Side-chain swaps in an antibody Fv against Sulfolobaceae ubiquitin

Our starting design is an antibody Fv that sits against ubiquitin from Sulfolobaceae, with both VH and VL touching a short helix and its surroundings.

The target sequence: MSKVIFFGPLVQAFNSKEIEVKGEDVLQVLKNVDKKGIILDLDNNTIRPGYIILINGVDWRIKGGKITDNDIIQIIPINHGG

The starting design: VH: QVQLQESGPGLVKPSETLSLTCTVSGFSVNDDGNHWVRQAPGKGLEWLGVIIDSGNTYYNTPFTSRLTISVDTSKNQFSLKLSSVTAADTAVYYCARLDDDVEFHWGQGTLVTVSS VL: EIVLTQSPDFQSVTPKEKVTITCRASQSVLISLHWYQQKPDQSPKLLIKHASELISGIPSRFSGSGSGTDFTLTINSLEAEDAATYYCQQLFSLPITFGQGTKLEIK

This is the structural model for those sequences.
Amino acid sequence: MSKVIFFGPLVQAFNSKEIEVKGEDVLQVLKNVDKKGIILDLDNNTIRPGYIILINGVDWRIKGGKITDNDIIQIIPINHGG
Amino acid sequence: QVQLQESGPGLVKPSETLSLTCTVSGFSVNDDGNHWVRQAPGKGLEWLGVIIDSGNTYYNTPFTSRLTISVDTSKNQFSLKLSSVTAADTAVYYCARLDDDVEFHWGQGTLVTVSS
Amino acid sequence: EIVLTQSPDFQSVTPKEKVTITCRASQSVLISLHWYQQKPDQSPKLLIKHASELISGIPSRFSGSGSGTDFTLTINSLEAEDAATYYCQQLFSLPITFGQGTKLEIK
Repeated sequence: MSKVIFFGPLVQAFNSKEIEVKGEDVLQVLKNVDKKGIILDLDNNTIRPGYIILINGVDWRIKGGKITDNDIIQIIPINHGG
Repeated sequence: QVQLQESGPGLVKPSETLSLTCTVSGFSVNDDGNHWVRQAPGKGLEWLGVIIDSGNTYYNTPFTSRLTISVDTSKNQFSLKLSSVTAADTAVYYCARLDDDVEFHWGQGTLVTVSS
Repeated sequence: EIVLTQSPDFQSVTPKEKVTITCRASQSVLISLHWYQQKPDQSPKLLIKHASELISGIPSRFSGSGSGTDFTLTINSLEAEDAATYYCQQLFSLPITFGQGTKLEIK
């Protein structure tokens, strides 16, 4: 199981700061967590703009899409004012 | 352990294509993201791009029209091609691999000079 | 794109003194910032990952601190072999970017 950590308004949207979840890549993990499509575009199976997703502290695209047990996934809404 | 070794011509003529290969040993080229970084003489480090295990590539914005990164799984290698080079592309080119602990492993670097 | 600005660009230092190098990010990178040492004709050497995690085999005189936008690399008692150029690197968002470098020379 990997751990998903929510930032900012996502904590209230998911009623938790963190959730343990199964998934072999970021999209699978998000499908198991984001049933309402707040982060996912469910129709296109893509991540909506406005989020930064880190695997173990780095951009998920750099690490590759693979998720292993004990990985930490952070989902951060983008705030343009810094 | 993991070793990366750059290979390719050290001299390339302007307007031609710079082509380099990185040979990976100790791990499969498909296990992690495979990166290229360069450093012009006396200058800082510049990330060029990555190819990840899905085959997806991400290139730094200035290079999107000229850069191709690819993988040859049978040789455990990944490659860089940079087209239409100028003197501004003279640099030491590093291949690098980001491991599961989020640590880059760097090759030794190879100087490529663009000169007529 | 996240710009990393290091300070100073250059410093001439006396052995055994404390050296501080700063890196400021144009937007928050949380702790997704690494520090490298590079000597002439060598590839970069990772010193610190995630702002403060000292890499195995790196001397304990090196330390890192900070989060968000302001980061510091400290060498508590400089040794002659620490003369090098130091770079910060962010991995928070593509493209990966580096600071412009800080060159340390021995006085």

Every structure and outcome here is a computer prediction, and none is a measurement. Numbering runs sequentially along each chain, not by an antibody scheme. Binder residues carry VH or VL, and all others belong to the target.

At the start, VL Leu91, VL Leu94 and VL Ile96 gather around Ile62 of the target helix, while VL Phe92 lies on the strand residues Ile52, Leu54 and Ile76. VL Ser32 and VL His50 hydrogen-bond to the loop before the helix. VH touches Val58, Arg61 and Gly64 and forms a salt bridge with Lys63. Each step makes one swap in the running best and is judged against it.

1. How would binding shift with VH D100E, in CDR-H3? It would probably not shift. The aspartate forms a salt bridge with target Lys63, whereas the longer glutamate only grazes Lys63 and Asn56. That suggests the bridge contributes little, and the starting design stays the running best.

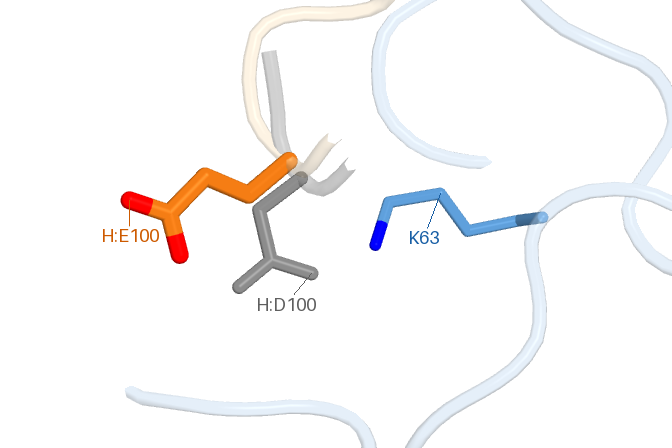
VH D100E is shown beside target Lys63, with the old side chain gray, the new one orange and the target blue. In every panel, a dashed line is a polar contact in that particular model; the description keeps to bonds found in a majority of the models.

2. Would you keep VL F92M, in CDR-L3, or drop it? Either way, predicted binding is about the same. Phenylalanine covers target Ile52, Leu54 and Ile76, and methionine holds on to Ile52 and Leu54. A flexible hydrophobic chain seems an adequate substitute on these strands, but with nothing gained, phenylalanine stays.

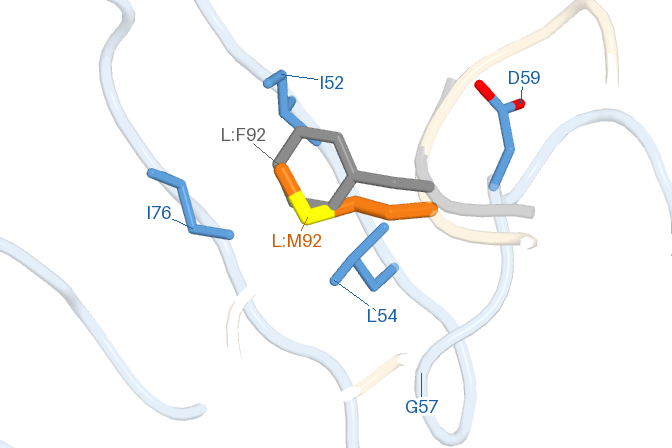
VL F92M is shown with target Ile52, Leu54 and Ile76.

3. Is VL L91N, in CDR-L3, affinity-enhancing, affinity-reducing or neutral? It is predicted to reduce affinity. Asparagine retains leucine's contact with target Val58 and the backbone hydrogen bond with Asp59, but lets go of Ile62. A new backbone hydrogen bond between VL Leu94 and Asp59 does not make up the difference. Hydrophobic cover for Ile62 probably matters here, and we keep leucine.

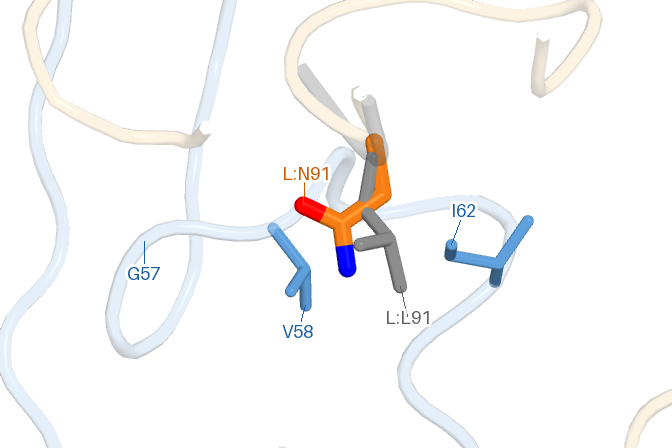
VL L91N is shown with target Gly57, Val58 and Ile62.

4. What would happen to binding if CDR-H2 took on VH I52T? Probably very little. Isoleucine rests against target Gly64, just past the helix, and so does threonine. Both are branched close to the backbone, which may be enough for this contact. The running best is unchanged.

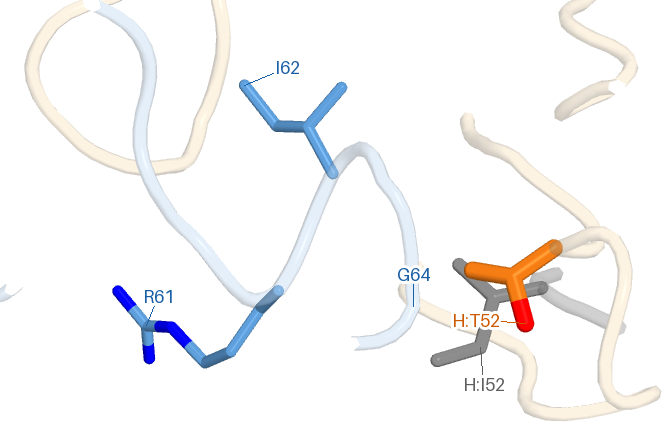
VH I52T is shown with target Arg61, Ile62 and Gly64.

5. Should we keep or drop VH V102N, in CDR-H3? Keep it, since predicted binding improves. Valine simply leans on target Val58. Asparagine does that too, and also hydrogen-bonds to Lys63 and the backbone of Asn56. Nearby, VH Asp99 and VH Asp100 gain backbone hydrogen bonds to Lys63, while the VH Asp100 salt bridge and the bond from VL His50 to Asn56 disappear. An amide, able to both donate and accept, appears to suit this polar spot. This variant becomes the running best.

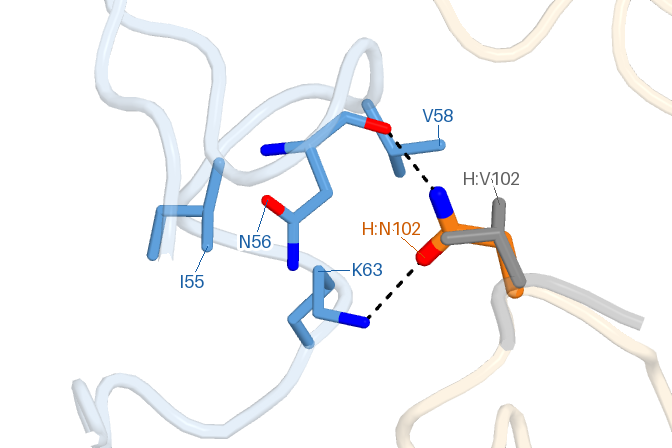
VH V102N is shown with target Asn56, Val58 and Lys63.

6. How would you classify VL S32M, in CDR-L1: enhancing, reducing or neutral? The prediction is strongly affinity-reducing. Serine hydrogen-bonds to the backbone of target Gly57, and with methionine the complex cannot be modelled with confidence. We can only infer the cause: methionine has no hydroxyl and may be too long to fit so near the target backbone. Serine stays.

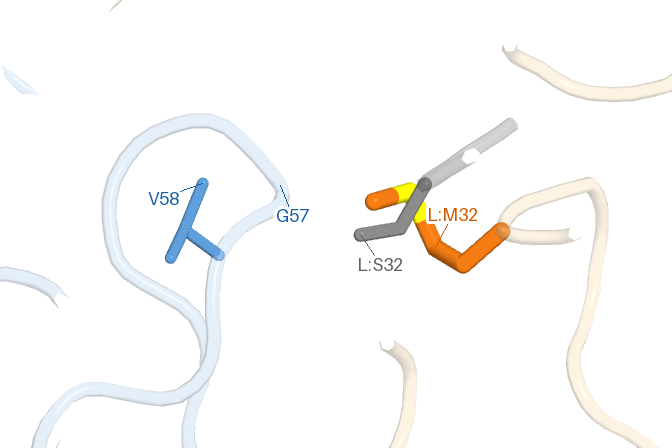
VL S32M is shown with target Gly57 and Val58.

7. How would binding respond to VL L94Y, in CDR-L3? It would likely weaken a great deal. Leucine nestles against Arg61 and Ile62 of the target helix, but the tyrosine variant has no reliable placement from which to read contacts. A long, rigid ring may crowd the helix, and the swap is dropped.

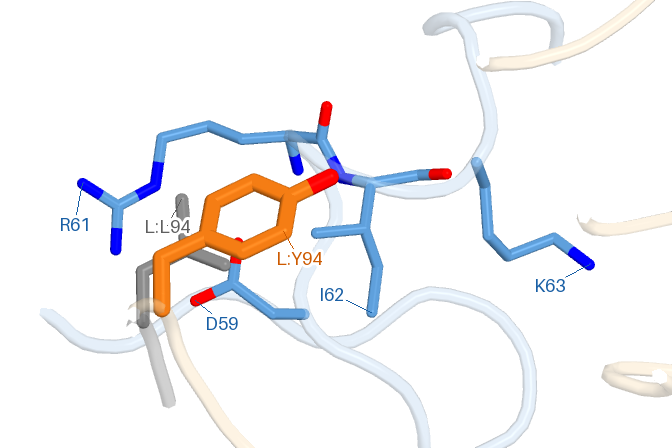
VL L94Y is laid onto the earlier design's pose, with target Asp59, Arg61, Ile62 and Lys63.

8. Would you hold on to VL F92K or let it go? Let it go, because modelled binding suffers. Lysine still touches target Leu54 but gives up Ile52 and Ile76, and the return of the bond from VL His50 to Asn56 does not compensate. Since methionine loses Ile76 at no evident cost, the likelier trouble is losing Ile52 as well, or bringing a charge onto a hydrophobic patch.

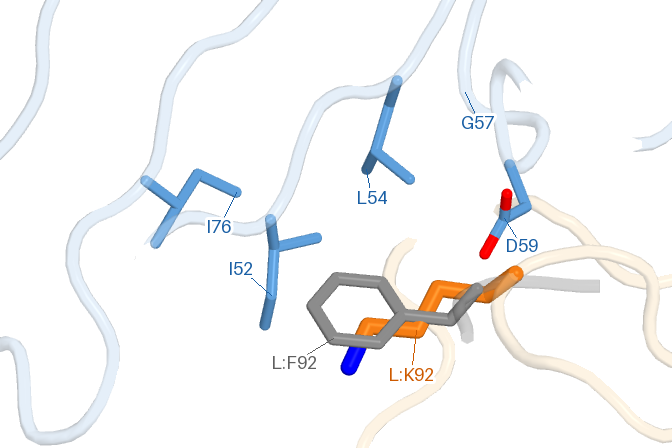
VL F92K is shown with target Ile52, Leu54 and Ile76.

9. Does VH Y58F, in CDR-H2, enhance affinity, reduce it or leave it alone? It enhances predicted affinity and is carried into the running best. The ring lies against target Arg61 before and after, so the contacts do not explain the gain. Perhaps the tyrosine hydroxyl sheds water on binding without finding a partner in return.

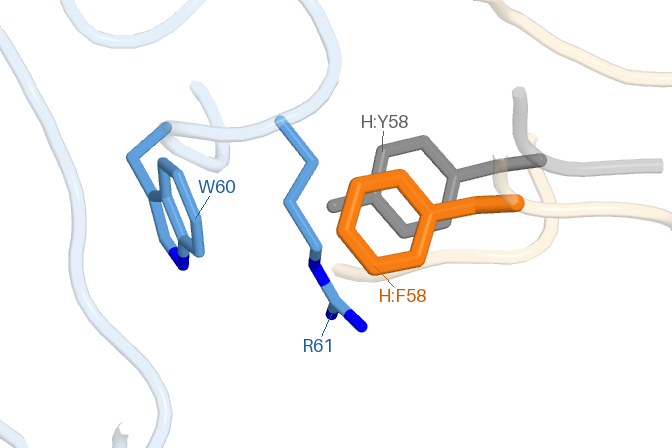
VH Y58F is shown with target Trp60 and Arg61.

10. Which way would binding move with VL V29I, in CDR-L1? Probably neither way. Neither valine nor isoleucine makes lasting contact with the target, and we stay with valine. Notice that a salt bridge in the running best, between VH Asp31 and target Lys66, disappears in this variant with no apparent penalty.

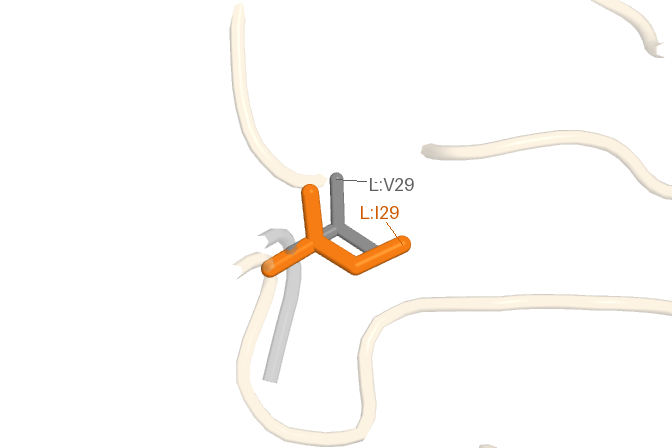
VL V29I is shown with no target residue near enough to draw.

11. Is VL L94I a swap to keep or to drop? Either would do, as computed binding holds steady. Isoleucine meets target Arg61 and Ile62 just as leucine does. Set beside the tyrosine result, this suggests that an aliphatic side chain of this size fits, wherever it branches. Leucine remains in the running best.

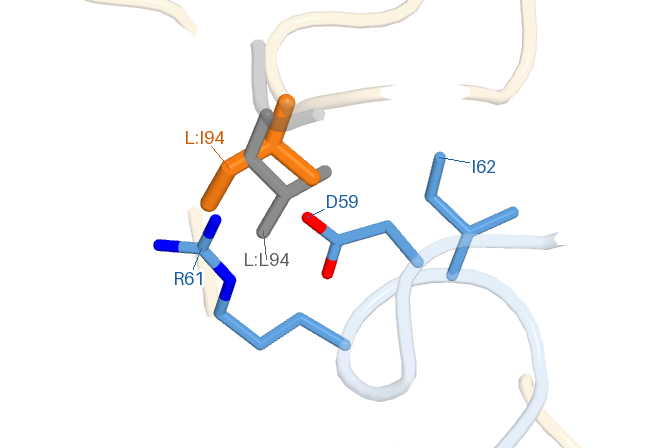
VL L94I is shown with target Asp59, Arg61 and Ile62.

12. Would you call VL F92W enhancing, reducing or neutral? It sharply reduces predicted affinity. Yet tryptophan touches target Ile52, Leu54 and Ile76 as phenylalanine does, and the only contact lost is between VH Asp53 and Lys66. That hardly explains so large a fall. The bigger ring might disturb how the Fv is seated, and we keep phenylalanine.

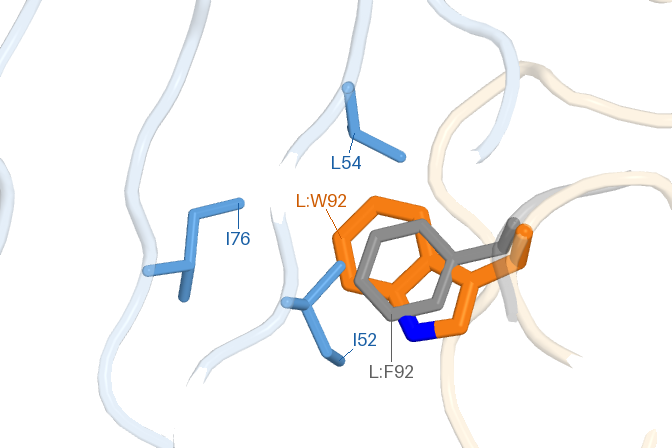
VL F92W is shown with target Ile52, Leu54 and Ile76.

13. How would binding change if CDR-H1 took on VH D32S? It would probably stay about the same. Aspartate only brushes target Lys63 and Gly64, and serine brushes Lys63 alone. VH Asp53 picks up a hydrogen bond to the backbone of Gly65, with no net benefit. The charge at this fringe position seems dispensable, but the swap is not carried forward.

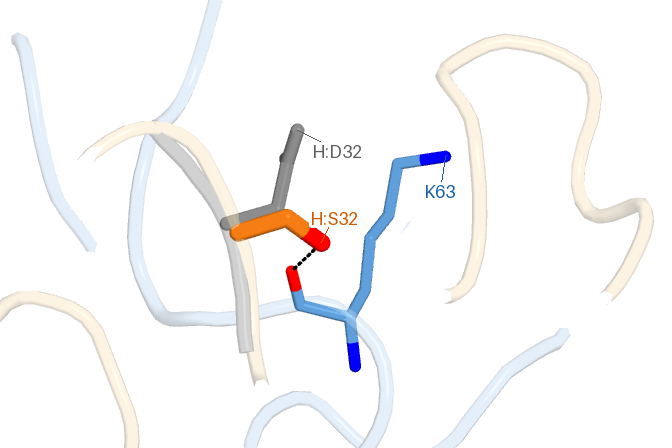
VH D32S is shown with target Lys63.

14. Do we keep VH D31W, in CDR-H1, or drop it? Drop it, as binding is expected to suffer. Aspartate forms a salt bridge with target Lys66, while tryptophan finds no stable contact. Before blaming the bridge, recall that step 10 loses it harmlessly. A bulky ring left without a partner, perhaps unsettling its own loop, may be the greater problem.

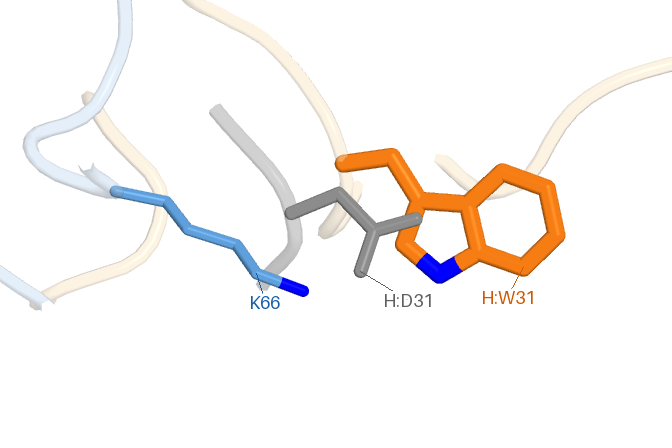
VH D31W is shown with target Lys66.

15. Where does VL L91Y belong: enhancing, reducing or neutral? It is predicted to reduce affinity severely. Leucine fits against target Val58 and Ile62 while its backbone bonds to that of Asp59. With tyrosine, no trustworthy bound arrangement emerges. The site seems to have too little room for this ring, just as it seems too hydrophobic for asparagine, so leucine stays.

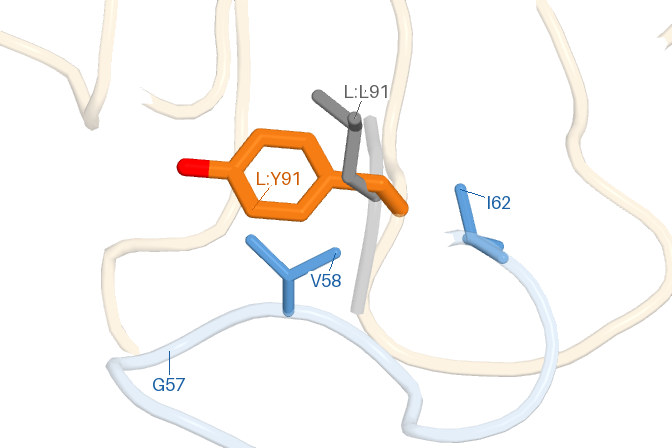
VL L91Y is shown with target Gly57, Val58 and Ile62.

16. How would binding shift with VH G33A, in CDR-H1? It would probably strengthen. Glycine makes a backbone-to-backbone hydrogen bond with target Lys63, whereas alanine presses against that residue. VH Asp53 now touches Gly64 and hydrogen-bonds to the backbone of Gly65 and Lys66, while the VH Asp31 salt bridge is lost. The added methyl may fill a small gap and help settle CDR-H2 against the target loop. The swap joins the running best.

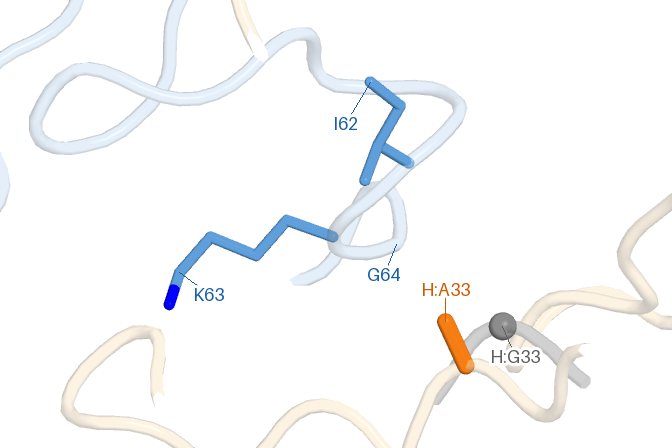
VH G33A is shown with target Ile62, Lys63 and Gly64.

The best design overall is VH G33A + VH Y58F + VH V102N, with VL unchanged. It is predicted to bind far better than the start, and its interface is modelled with confidence.

The final design: VH: QVQLQESGPGLVKPSETLSLTCTVSGFSVNDDANHWVRQAPGKGLEWLGVIIDSGNTFYNTPFTSRLTISVDTSKNQFSLKLSSVTAADTAVYYCARLDDDNEFHWGQGTLVTVSS VL: EIVLTQSPDFQSVTPKEKVTITCRASQSVLISLHWYQQKPDQSPKLLIKHASELISGIPSRFSGSGSGTDFTLTINSLEAEDAATYYCQQLFSLPITFGQGTKLEIK

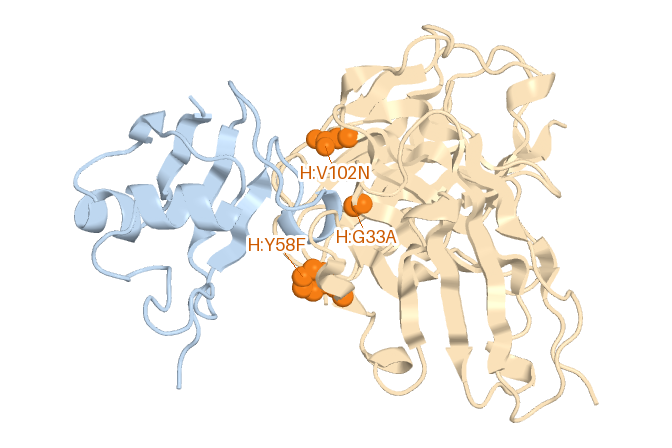
The whole final complex is shown with the target pale blue, the binder pale orange and the side chains that differ from the start as orange spheres.

So what does this target want from a binder? The predictions favor close hydrophobic cover around target Ile62, supplied by VL Leu91, VL Leu94, VL Ile96 and VH Leu98, with VH His35 bonding to its backbone. Among the residues tried, they prefer leucine at VL 91 and leucine or isoleucine at VL 94. Over the strand patch of Ile52, Leu54 and Ile76, they favor phenylalanine or methionine at VL 92, and against Arg61, phenylalanine over tyrosine at VH 58.

Around that core, they favor compact polar side chains that reach the backbone of the target's loops: serine at VL 32 and asparagine at VH 102, with VH Asp53 making similar contacts. Target Lys63 appears well served by that asparagine and by alanine at VH 33, while the salt bridges to Lys63 and Lys66 look expendable. The choices to avoid, on these predictions, are asparagine at VL 91 or lysine at VL 92, where the target is hydrophobic, and large additions of bulk: methionine at VL 32, tyrosine at VL 91 or VL 94, and tryptophan at VL 92 or VH 31.